# Fitting a minibinder to a restriction endonuclease

The binder covers a largely helical surface of its target, a restriction endonuclease or possibly one domain of it. Aromatic side chains lie along this surface among acidic and basic ones.

Target sequence: MTNKEFVFLYPIPEIINFEVKNHGWHEKGGVEAFRKKYGDMLNKCIDQRYRQKGFGINWAIFDDCAVSEIIEIRSSDRIIKVGLDFKTHTTKKVYPNQDNILSQISGVRVIRIAGFHMWDCVEKLAKRAYEIGLDTLVDEDLTEFFSWRINDRDFTTDKYPTHNPRKKVSIDFMRARKQRPWLWQNY

Starting minibinder, 89 residues: ETEWERMMKLMYKVMRLARELGVPREYIEGFSFAVYHADPEEIEKFMLELLEALESGKATAEDIMEELREFFRKHLAKNKDFRLTFGHL

A model of the two together, with the target as the first chain:
Amino acid sequence: MTNKEFVFLYPIPEIINFEVKNHGWHEKGGVEAFRKKYGDMLNKCIDQRYRQKGFGINWAIFDDCAVSEIIEIRSSDRIIKVGLDFKTHTTKKVYPNQDNILSQISGVRVIRIAGFHMWDCVEKLAKRAYEIGLDTLVDEDLTEFFSWRINDRDFTTDKYPTHNPRKKVSIDFMRARKQRPWLWQNY
Amino acid sequence: ETEWERMMKLMYKVMRLARELGVPREYIEGFSFAVYHADPEEIEKFMLELLEALESGKATAEDIMEELREFFRKHLAKNKDFRLTFGHL
């Protein structure tokens, strides 16, 4: 149906609750206020960056987990079971098979990947997607760094990773892109 | 708690305290790379040492940056992806 797909890795309570708790200490109103802000901003980003731009939405979760309640799931969204239990992943340091994940979104040409964790599963999937020829970028905002990126003065909810050739980019971004082409904002 | 949960607790606590101290985001991102790619025993030991320094109230951001650079040089110098992204640190 669509040739543009967004994949969010592991929006599960075991990770999101941990993220919110460990970063919410500085928020006025405490961890619960931060949880609301985090969820509202994340859902707004997914909507404005991807749903409104014609991307299919894919929530990848471990087989023994559910999608976190802060995620606004729509009937058009796909839930991807990754073929591995979170318990096995965390106790035996075994990773989901990237080809198994990518096969569940067949027909994709343009893929954008986010979630947990940037330098681990997110980059592993992005590298594999790029290697098999997909137009691949990581949304580096929507990772474990989201908890403080949403407080940056220049943060926006609607700018998404693109290879726009007319876009002026830094020399450091061009350098990183040449060597790890799935990275969007390496600075 | 599992080993993964312990390591994530340490990682997130270091990241939070380092950010609060003023450590630049590039160093914090390089640190998170190290958590996933360095030898697990070495990175856990390092995280405990960083937490001790961060919780002491006496370390400066520059002190933490220097410790991070030393760890990167010792344990990540051979990692090509680290060098390409964080080798300037």
């Amino acid at each position: 149906m669509t040739n543009k797909e967004f994949v969010f890795l592991y929006p599960i309570p075991e990770i999101i609750n941990f993220e919110v708790k460990n970063h919410g200490w500085h928020e006025k109103g405490g961890v619960e206020a931060f949880r609301k802000k985090y969820g509202d901003m994340l859902n707004k980003c997914i909507d404005q960056r991807y749903r409104q731009k014609g991307f299919g939405i894919n929530w990848a979760i471990f087989d023994d987990c559910a999608v976190s309640e802060i995620i606004e799931i729509r009937s058009s969204d796909r839930i991807i079971k990754v073929g591995l239990d979170f318990k096995t992943h965390t106790t035996k340091k075994v990773y989901p098979n990237q080809d198994n994940i990518l096969s569940q979104i067949s027909g994709v040409r343009v893929i954008r990947i986010a979630g947990f964790h940037m330098w681990d599963c997110v980059e592993k999937l992005a590298k594999r997607a790029y290697e098999i020829g997909l137009d691949t970028l990581v949304d580096e905002d929507l990772t474990e760094f989201f908890s403080w990126r949403i407080n940056d003065r220049d943060f926006t909810t609607d700018k998404y990773p693109t290879h726009n050739p007319r876009k002026k980019v830094s020399i450091d971004f061009m350098r990183a892109r040449k060597q790890r082409p799935w990275l969007w904002q390496n600075y | 708690e599992t080993e993964w949960e312990r390591m994530m607790k340490l990682m997130y606590k270091v990241m939070r305290l380092a950010r609060e101290l003023g450590v630049p985001r590039e160093y914090i991102e390089g640190f998170s790379f190290a958590v996933y790619h360095a030898d697990p025993e070495e990175i856990e030991k390092f995280m405990l040492e960083l937490l001790e320094a961060l919780e002491s109230g006496k370390a400066t951001a520059e002190d933490i940056m220097e410790e991070l650079r030393e760890f990167f040089r010792k344990h990540l110098a051979k990692n090509k992806d680290f060098r390409l992204t964080f080798g300037h640190l």

Nothing here rests on binding measurements; every structure and outcome is predicted. Each step makes substitutions in the reference, the best binder so far.

## The first two helices

Step 1. Claim: the Trp4Leu, Tyr12His, Arg25Trp variant and the starting design are predicted to bind about equally. True or false?

Result: False; the variant is predicted to bind worse and is dropped. In helix 1, Leu4 keeps target Thr90 but loses target Ile15 and Phe86. His12 still hydrogen-bonds to target Glu19, while its other bond moves from target His117 to His23. In helix 2, Trp25 gives up a salt bridge to target Asp152. The binder also shifts, and no single cause can be isolated.

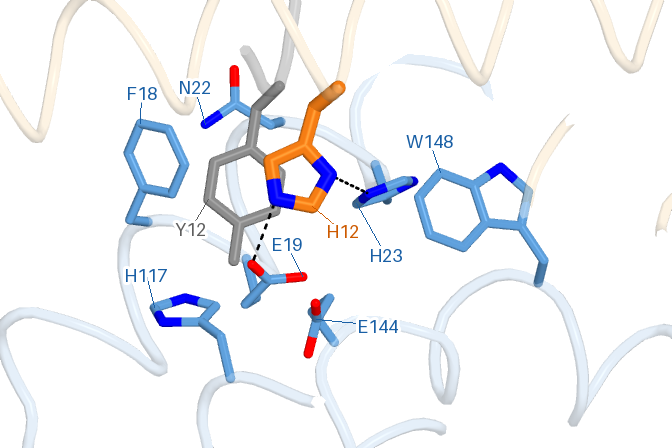
Tyr12His near target Glu19, His23 and His117, with the old side chain gray, the new one orange and target residues blue. Each close-up shows one of several predicted models, with close polar atoms joined by dashes; only those that persist from model to model count as bonds in the text.

Step 2. With Pro24Ser and His37Asn, is the binder predicted to hold the target more tightly or more loosely than the reference does?

Result: More tightly, by prediction, so both substitutions are carried forward. Loop position 24 has no lasting target contact before or after. In helix 2, Asn37 only grazes target Trp119 and Lys124, whereas histidine hydrogen-bonds to that tryptophan's backbone. Elsewhere, binder Glu29 gains a salt bridge to target Arg177, so the benefit may be indirect.

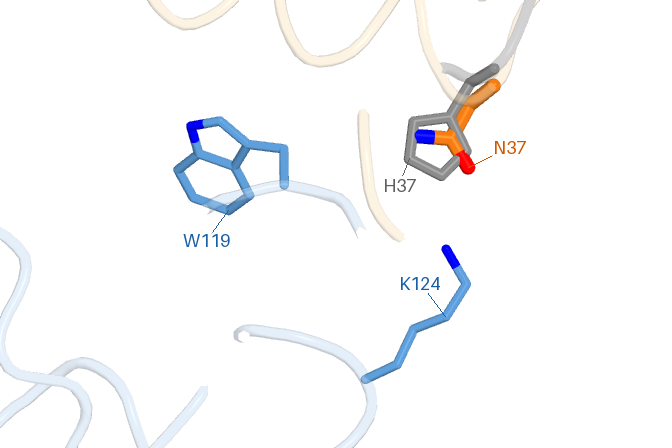
His37Asn beside target Trp119 and Lys124.

Step 3. How would you characterise the effect of Glu26Ala, Ile28Val and Tyr36Ser, all in helix 2?

Result: Unfavourable; predicted binding suffers, and the reference stays. Position 26 makes no stable contact either way, and Val28 rests on target Trp148 as isoleucine does. Tyr36 lies against target His117, Trp119 and Asp120, but serine reaches only the aspartate. Losing the ring is a plausible cause.

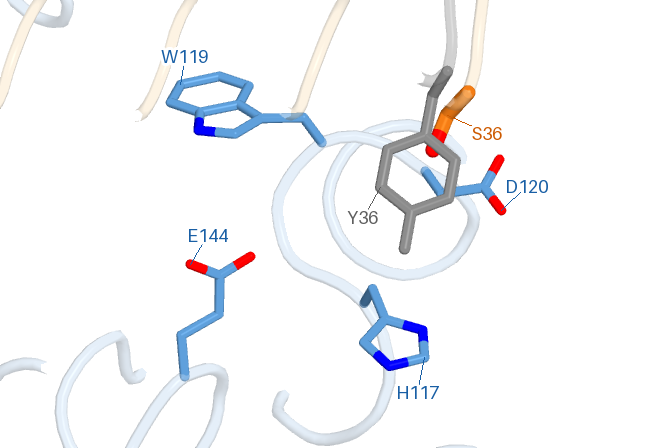
Tyr36Ser with target His117, Trp119 and Asp120.

Step 4. How do Tyr36Glu and Phe86Thr change binding?

Result: They erode predicted binding severely and are discarded. In the reference, Tyr36 and helix 5's Phe86 both lean on target Trp119. The variant cannot be placed reliably, so its contacts are unknown. Removing both rings and bringing an acid toward target Asp120 could each be costly.

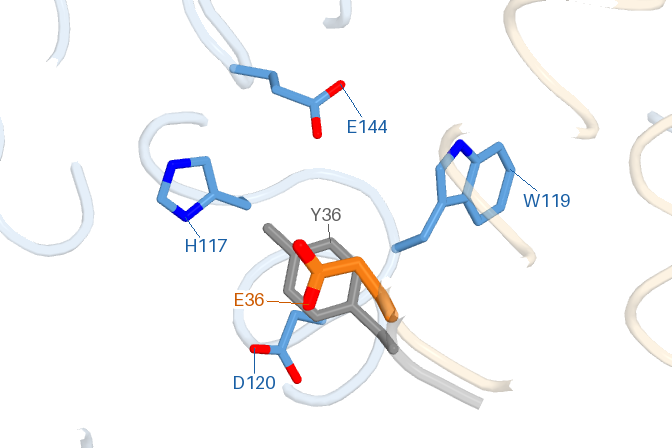
Tyr36Glu with target His117, Trp119, Asp120 and Glu144.

Step 5. Is the binder improved by Met8Leu, Ser32Glu and Glu67Ala?

Result: It appears so; predicted binding improves, and this variant becomes the reference. Met8 only brushes target His117, whereas Leu8 settles against target Phe18, joined by binder Trp4 and Glu5. Glu32 reaches further than serine, packing against target Trp119 and hydrogen-bonding to target Ser147, despite the like charge of target Glu144 nearby. Position 67, in helix 4, makes no steady contact. Closer packing at both aromatic patches may explain the gain, though the credit cannot be divided.

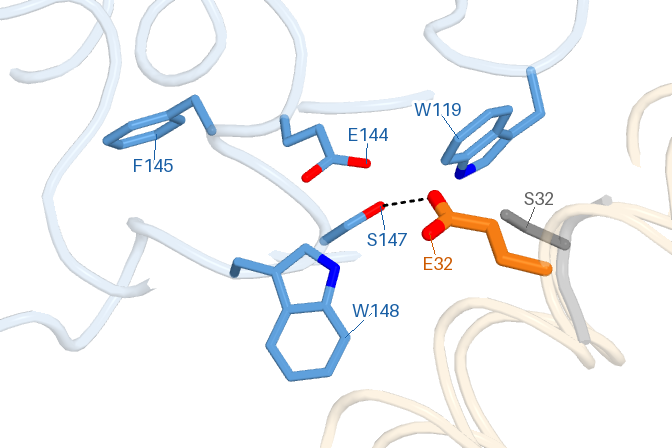
Ser32Glu among target Trp119, Glu144 and Ser147.

## Around target Trp119, Trp148 and Phe18

Step 6. Claim: the Met15Ser, Tyr36Phe, Phe86Lys variant and the reference are predicted to bind about equally. True or false?

Result: False; modelled binding is worse, and the reference stands. Phe36 keeps the tyrosine's packing partners. Ser15 loses methionine's light touch on target Ser147 and Trp148, and Lys86 loses the contact with target Trp119, as does binder Glu32. Lost packing seems a likelier cause than the missing hydroxyl.

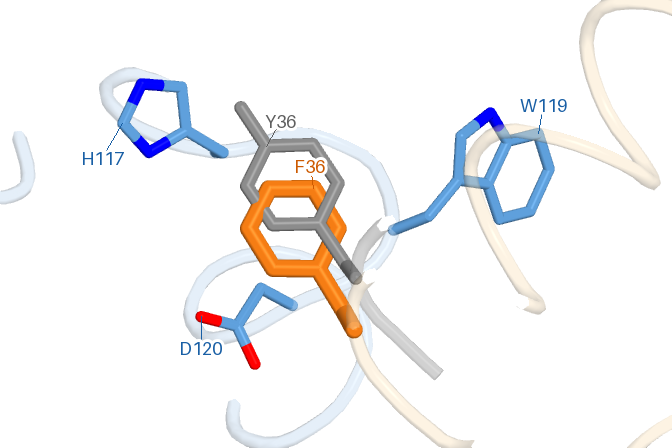
Tyr36Phe against target His117, Trp119 and Asp120.

Step 7. Would you expect the Lys9Arg, Glu29Lys variant to bind more tightly or more loosely than the reference?

Result: Far more loosely, as computed, so it is set aside. Arg9 only skims target Phe18, against which lysine packs. Lys29 trades the salt bridge to target Arg177 for bridges to target Glu140 and Glu144, but approaches the positive target Arg149. The binder shifts, and its Trp4 leaves target Phe18. New charge pairs evidently need not improve the interface as a whole.

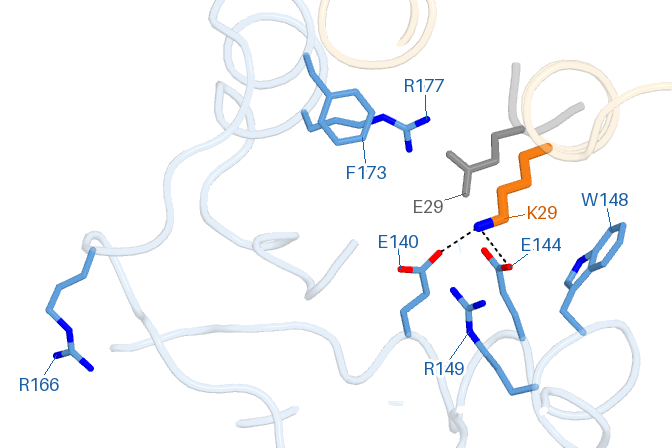
Glu29Lys among target Glu140, Glu144, Arg149 and Arg177.

Step 8. What is the effect of Lys9Val and Arg25Val on binding?

Result: Strongly unfavourable in the prediction; neither is kept. Val9 still meets target Phe18, but position 25 moves from target Trp148 to Lys167. Binder Ile28 also loses that tryptophan, and binder Arg19 loses its hydrogen bond to the backbone of target Ser147. The damage may lie in uncovering this patch, despite new contacts from binder Glu26.

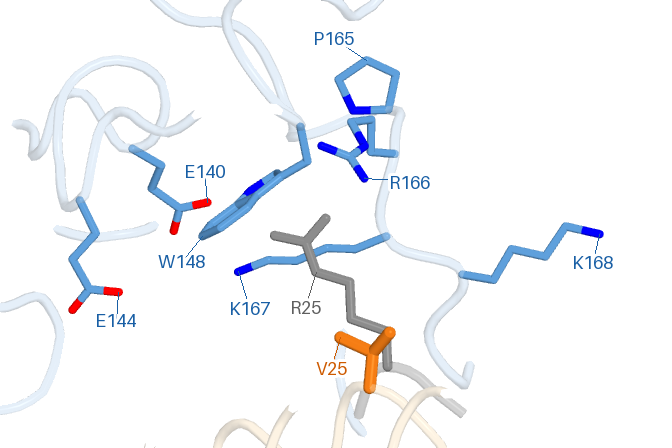
Arg25Val with target Trp148 and Lys167.

Step 9. Briefly, how do Glu5Asp, Lys9Ser and Asp81Tyr change binding?

Result: They erode modelled binding sharply, and the reference remains. Asp5 stays on target Phe18, but Ser9 leaves it for a hydrogen bond to target Asn22, and binder Trp4 loses target Ile15 and Phe18. In helix 5, Asp81 forms salt bridges with target Lys127 and Arg180. Tyrosine touches both but cannot offset their charge, so both regions may contribute to the loss.

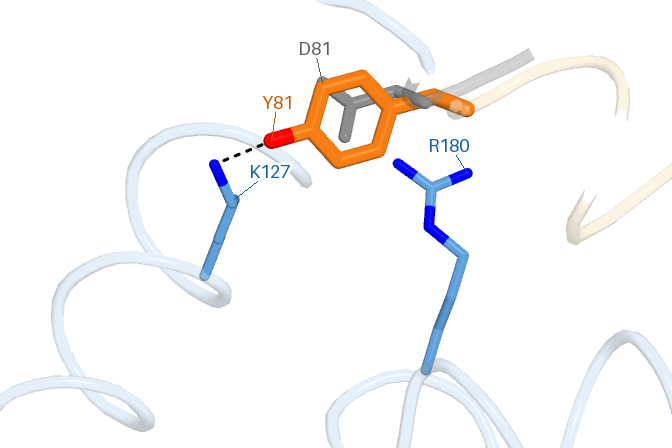
Asp81Tyr beside target Lys127 and Arg180.

Step 10. Is the binder improved by Trp4Leu, Glu5Arg and Arg25Lys?

Result: It appears not; predicted binding worsens greatly, and none is retained. Trp4 spans target Ile15, Phe18, Phe86 and Thr90, while leucine again reaches only the threonine. Arg5 keeps target Phe18 and adds a hydrogen bond to the backbone of target Glu14. Lys25 stays on target Trp148 but sits near the like charge of target Arg149. Loss of the broad indole ring is the leading suspect.

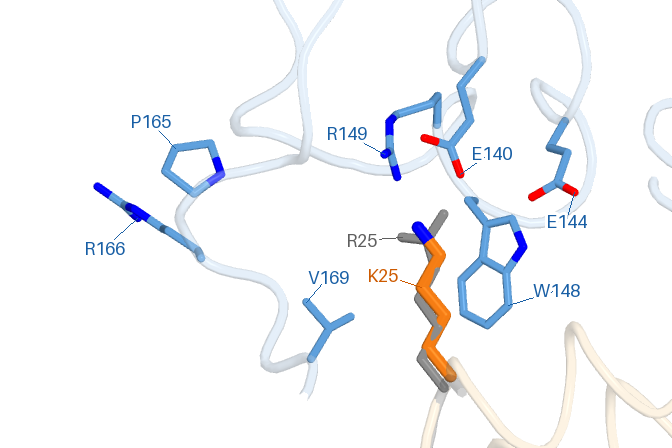
Arg25Lys near target Trp148 and Arg149.

## Helix 2 and its flanking contacts

Step 11. How would you describe the effect of Glu29Ala, Phe33Gln and Leu84Tyr?

Result: Very unfavourable; computed binding suffers heavily, and the reference holds. Ala29 loses glutamate's salt bridge to target Arg177 and its packing on target Trp148. Gln33 still meets target Trp119, though without an aromatic face, and Tyr84 still meets target Gln179. Binder Arg19 and Asn37 lose their hydrogen bonds to the target backbone, suggesting a wider loosening.

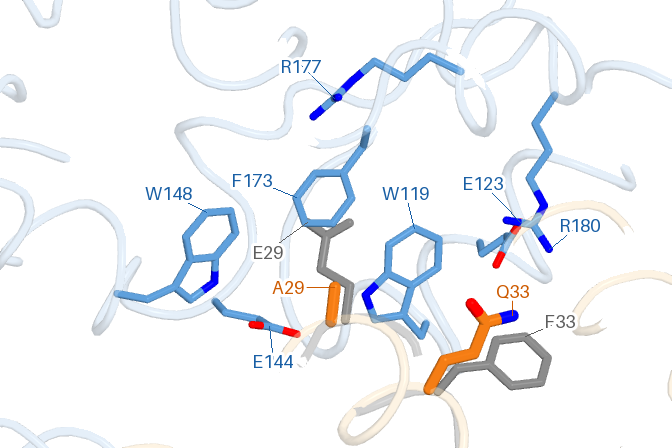
Glu29Ala and Phe33Gln with target Trp119, Trp148 and Arg177.

Step 12. Claim: the Tyr12Ser, Glu29Tyr variant is expected to bind about as well as the reference. True or false?

Result: False; it is predicted to bind far worse and is dropped. Ser12 hydrogen-bonds to target Asn22 but gives up target Glu19 and His23. Tyr29 lies against target Trp148 and Phe173, yet cannot form the salt bridge to target Arg177. Binder Asp81 also loses its bridge to target Arg180. The new contacts apparently do not repay these losses.

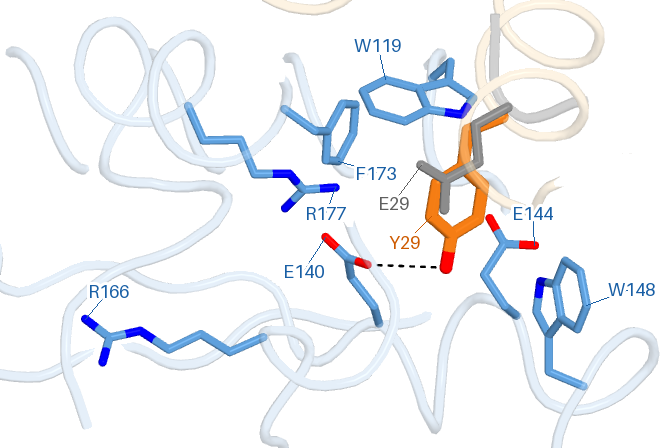
Glu29Tyr with target Trp148, Phe173 and Arg177.

Step 13. Do Glu32Thr and Leu84Asn make predicted binding tighter or looser?

Result: Much looser in the model, so neither is kept. Thr32 loses the hydrogen bond to target Ser147 and scarcely reaches target Trp119. Polar Asn84 only grazes target Ala176 and Gln179, whereas leucine packs against the glutamine. Reach at position 32 and nonpolar surface at position 84 may both matter.

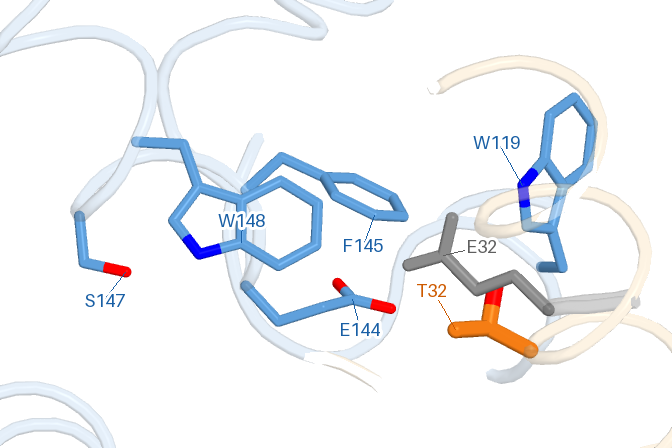
Glu32Thr near target Trp119, Phe145 and Ser147.

## The faces toward target Phe18 and Arg180

Step 14. In short, what do Leu8Trp, Tyr12Gln and Phe33Leu do to binding?

Result: They erode predicted binding badly, and the reference is unchanged. In the reference, Leu8 meets target Phe18, Tyr12 bonds to target Glu19 and Phe33 rests on target Trp119. The variant has no dependable placement, so crowding at position 8 and the loss of the other rings are only possible explanations.

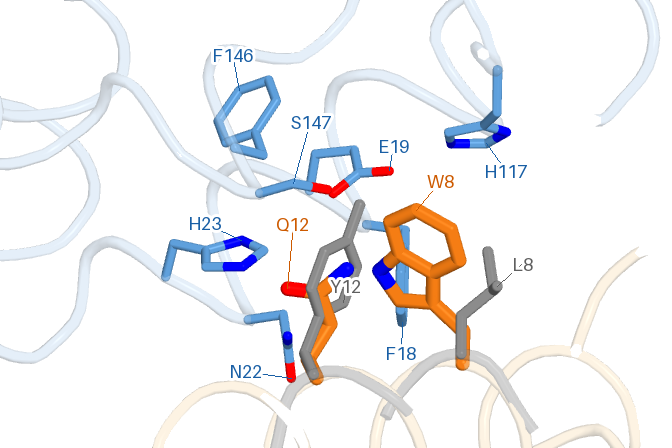
Tyr12Gln and Leu8Trp, laid onto the reference's pose, near target Phe18, Glu19 and His23.

Step 15. Is the binder improved by Leu8Tyr, Phe82Tyr and Thr85Ile?

Result: It appears not; predicted binding is far worse, and the variant is discarded. In the reference, Phe82 lightly touches target Arg180 and Thr85 hydrogen-bonds to it, which an isoleucine side chain cannot do. Tyr8 might also be too bulky beside target Phe18. The variant's position is too uncertain for contacts to confirm either idea.

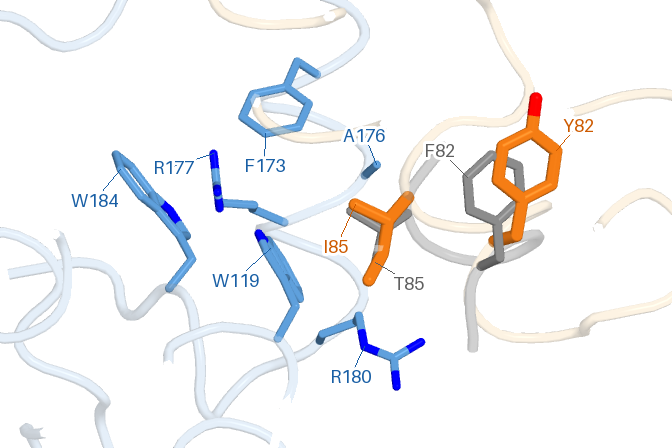
Thr85Ile and Phe82Tyr with target Arg177, Arg180 and Trp184.

## What this target wants

The best design comes from step 5 and carries Met8Leu, Pro24Ser, Ser32Glu, His37Asn and Glu67Ala. It is predicted to bind far better than the start, with a confidently modelled interface.

Final sequence: ETEWERMLKLMYKVMRLARELGVSREYIEGFEFAVYNADPEEIEKFMLELLEALESGKATAEDIMEALREFFRKHLAKNKDFRLTFGHL

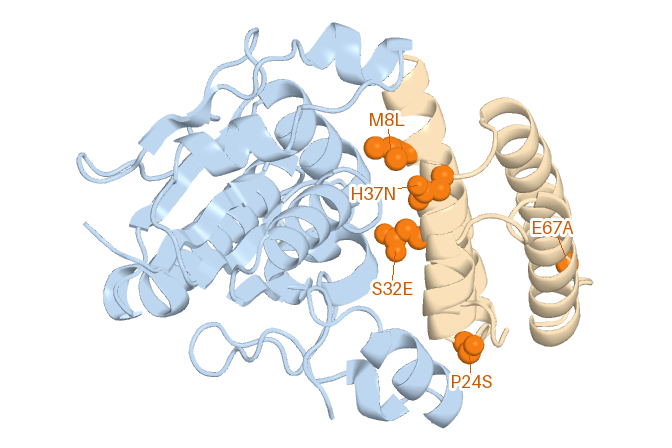
The whole final complex, with the target pale blue, the binder pale orange and side chains that differ from the start as orange spheres.

Because the substitutions always come in groups, preferences at single positions are inferences. In helix 1, the predictions favor a broad ring at Trp4, a moderately sized hydrophobe at Leu8 and the long chain of Lys9 around target Phe18, with Tyr12 bonding to target Glu19. They favor covering target Trp148 with binder Arg19, Arg25 and Ile28, and surrounding target Trp119 with the rings of binder Phe33, Tyr36 and Phe86. In the best design, binder Asn37 also hydrogen-bonds to the backbone of target Trp119.

The predictions also favor well-placed acids on the binder: Glu29 for target Arg177, Glu32 for target Ser147, and Asp81 for target Lys127 and Arg180, supported by binder Leu84 and Thr85. They argue against shrinking the aromatic side chains, putting a large ring at position 8, or removing those acids, even where a nearby like charge makes them look misplaced.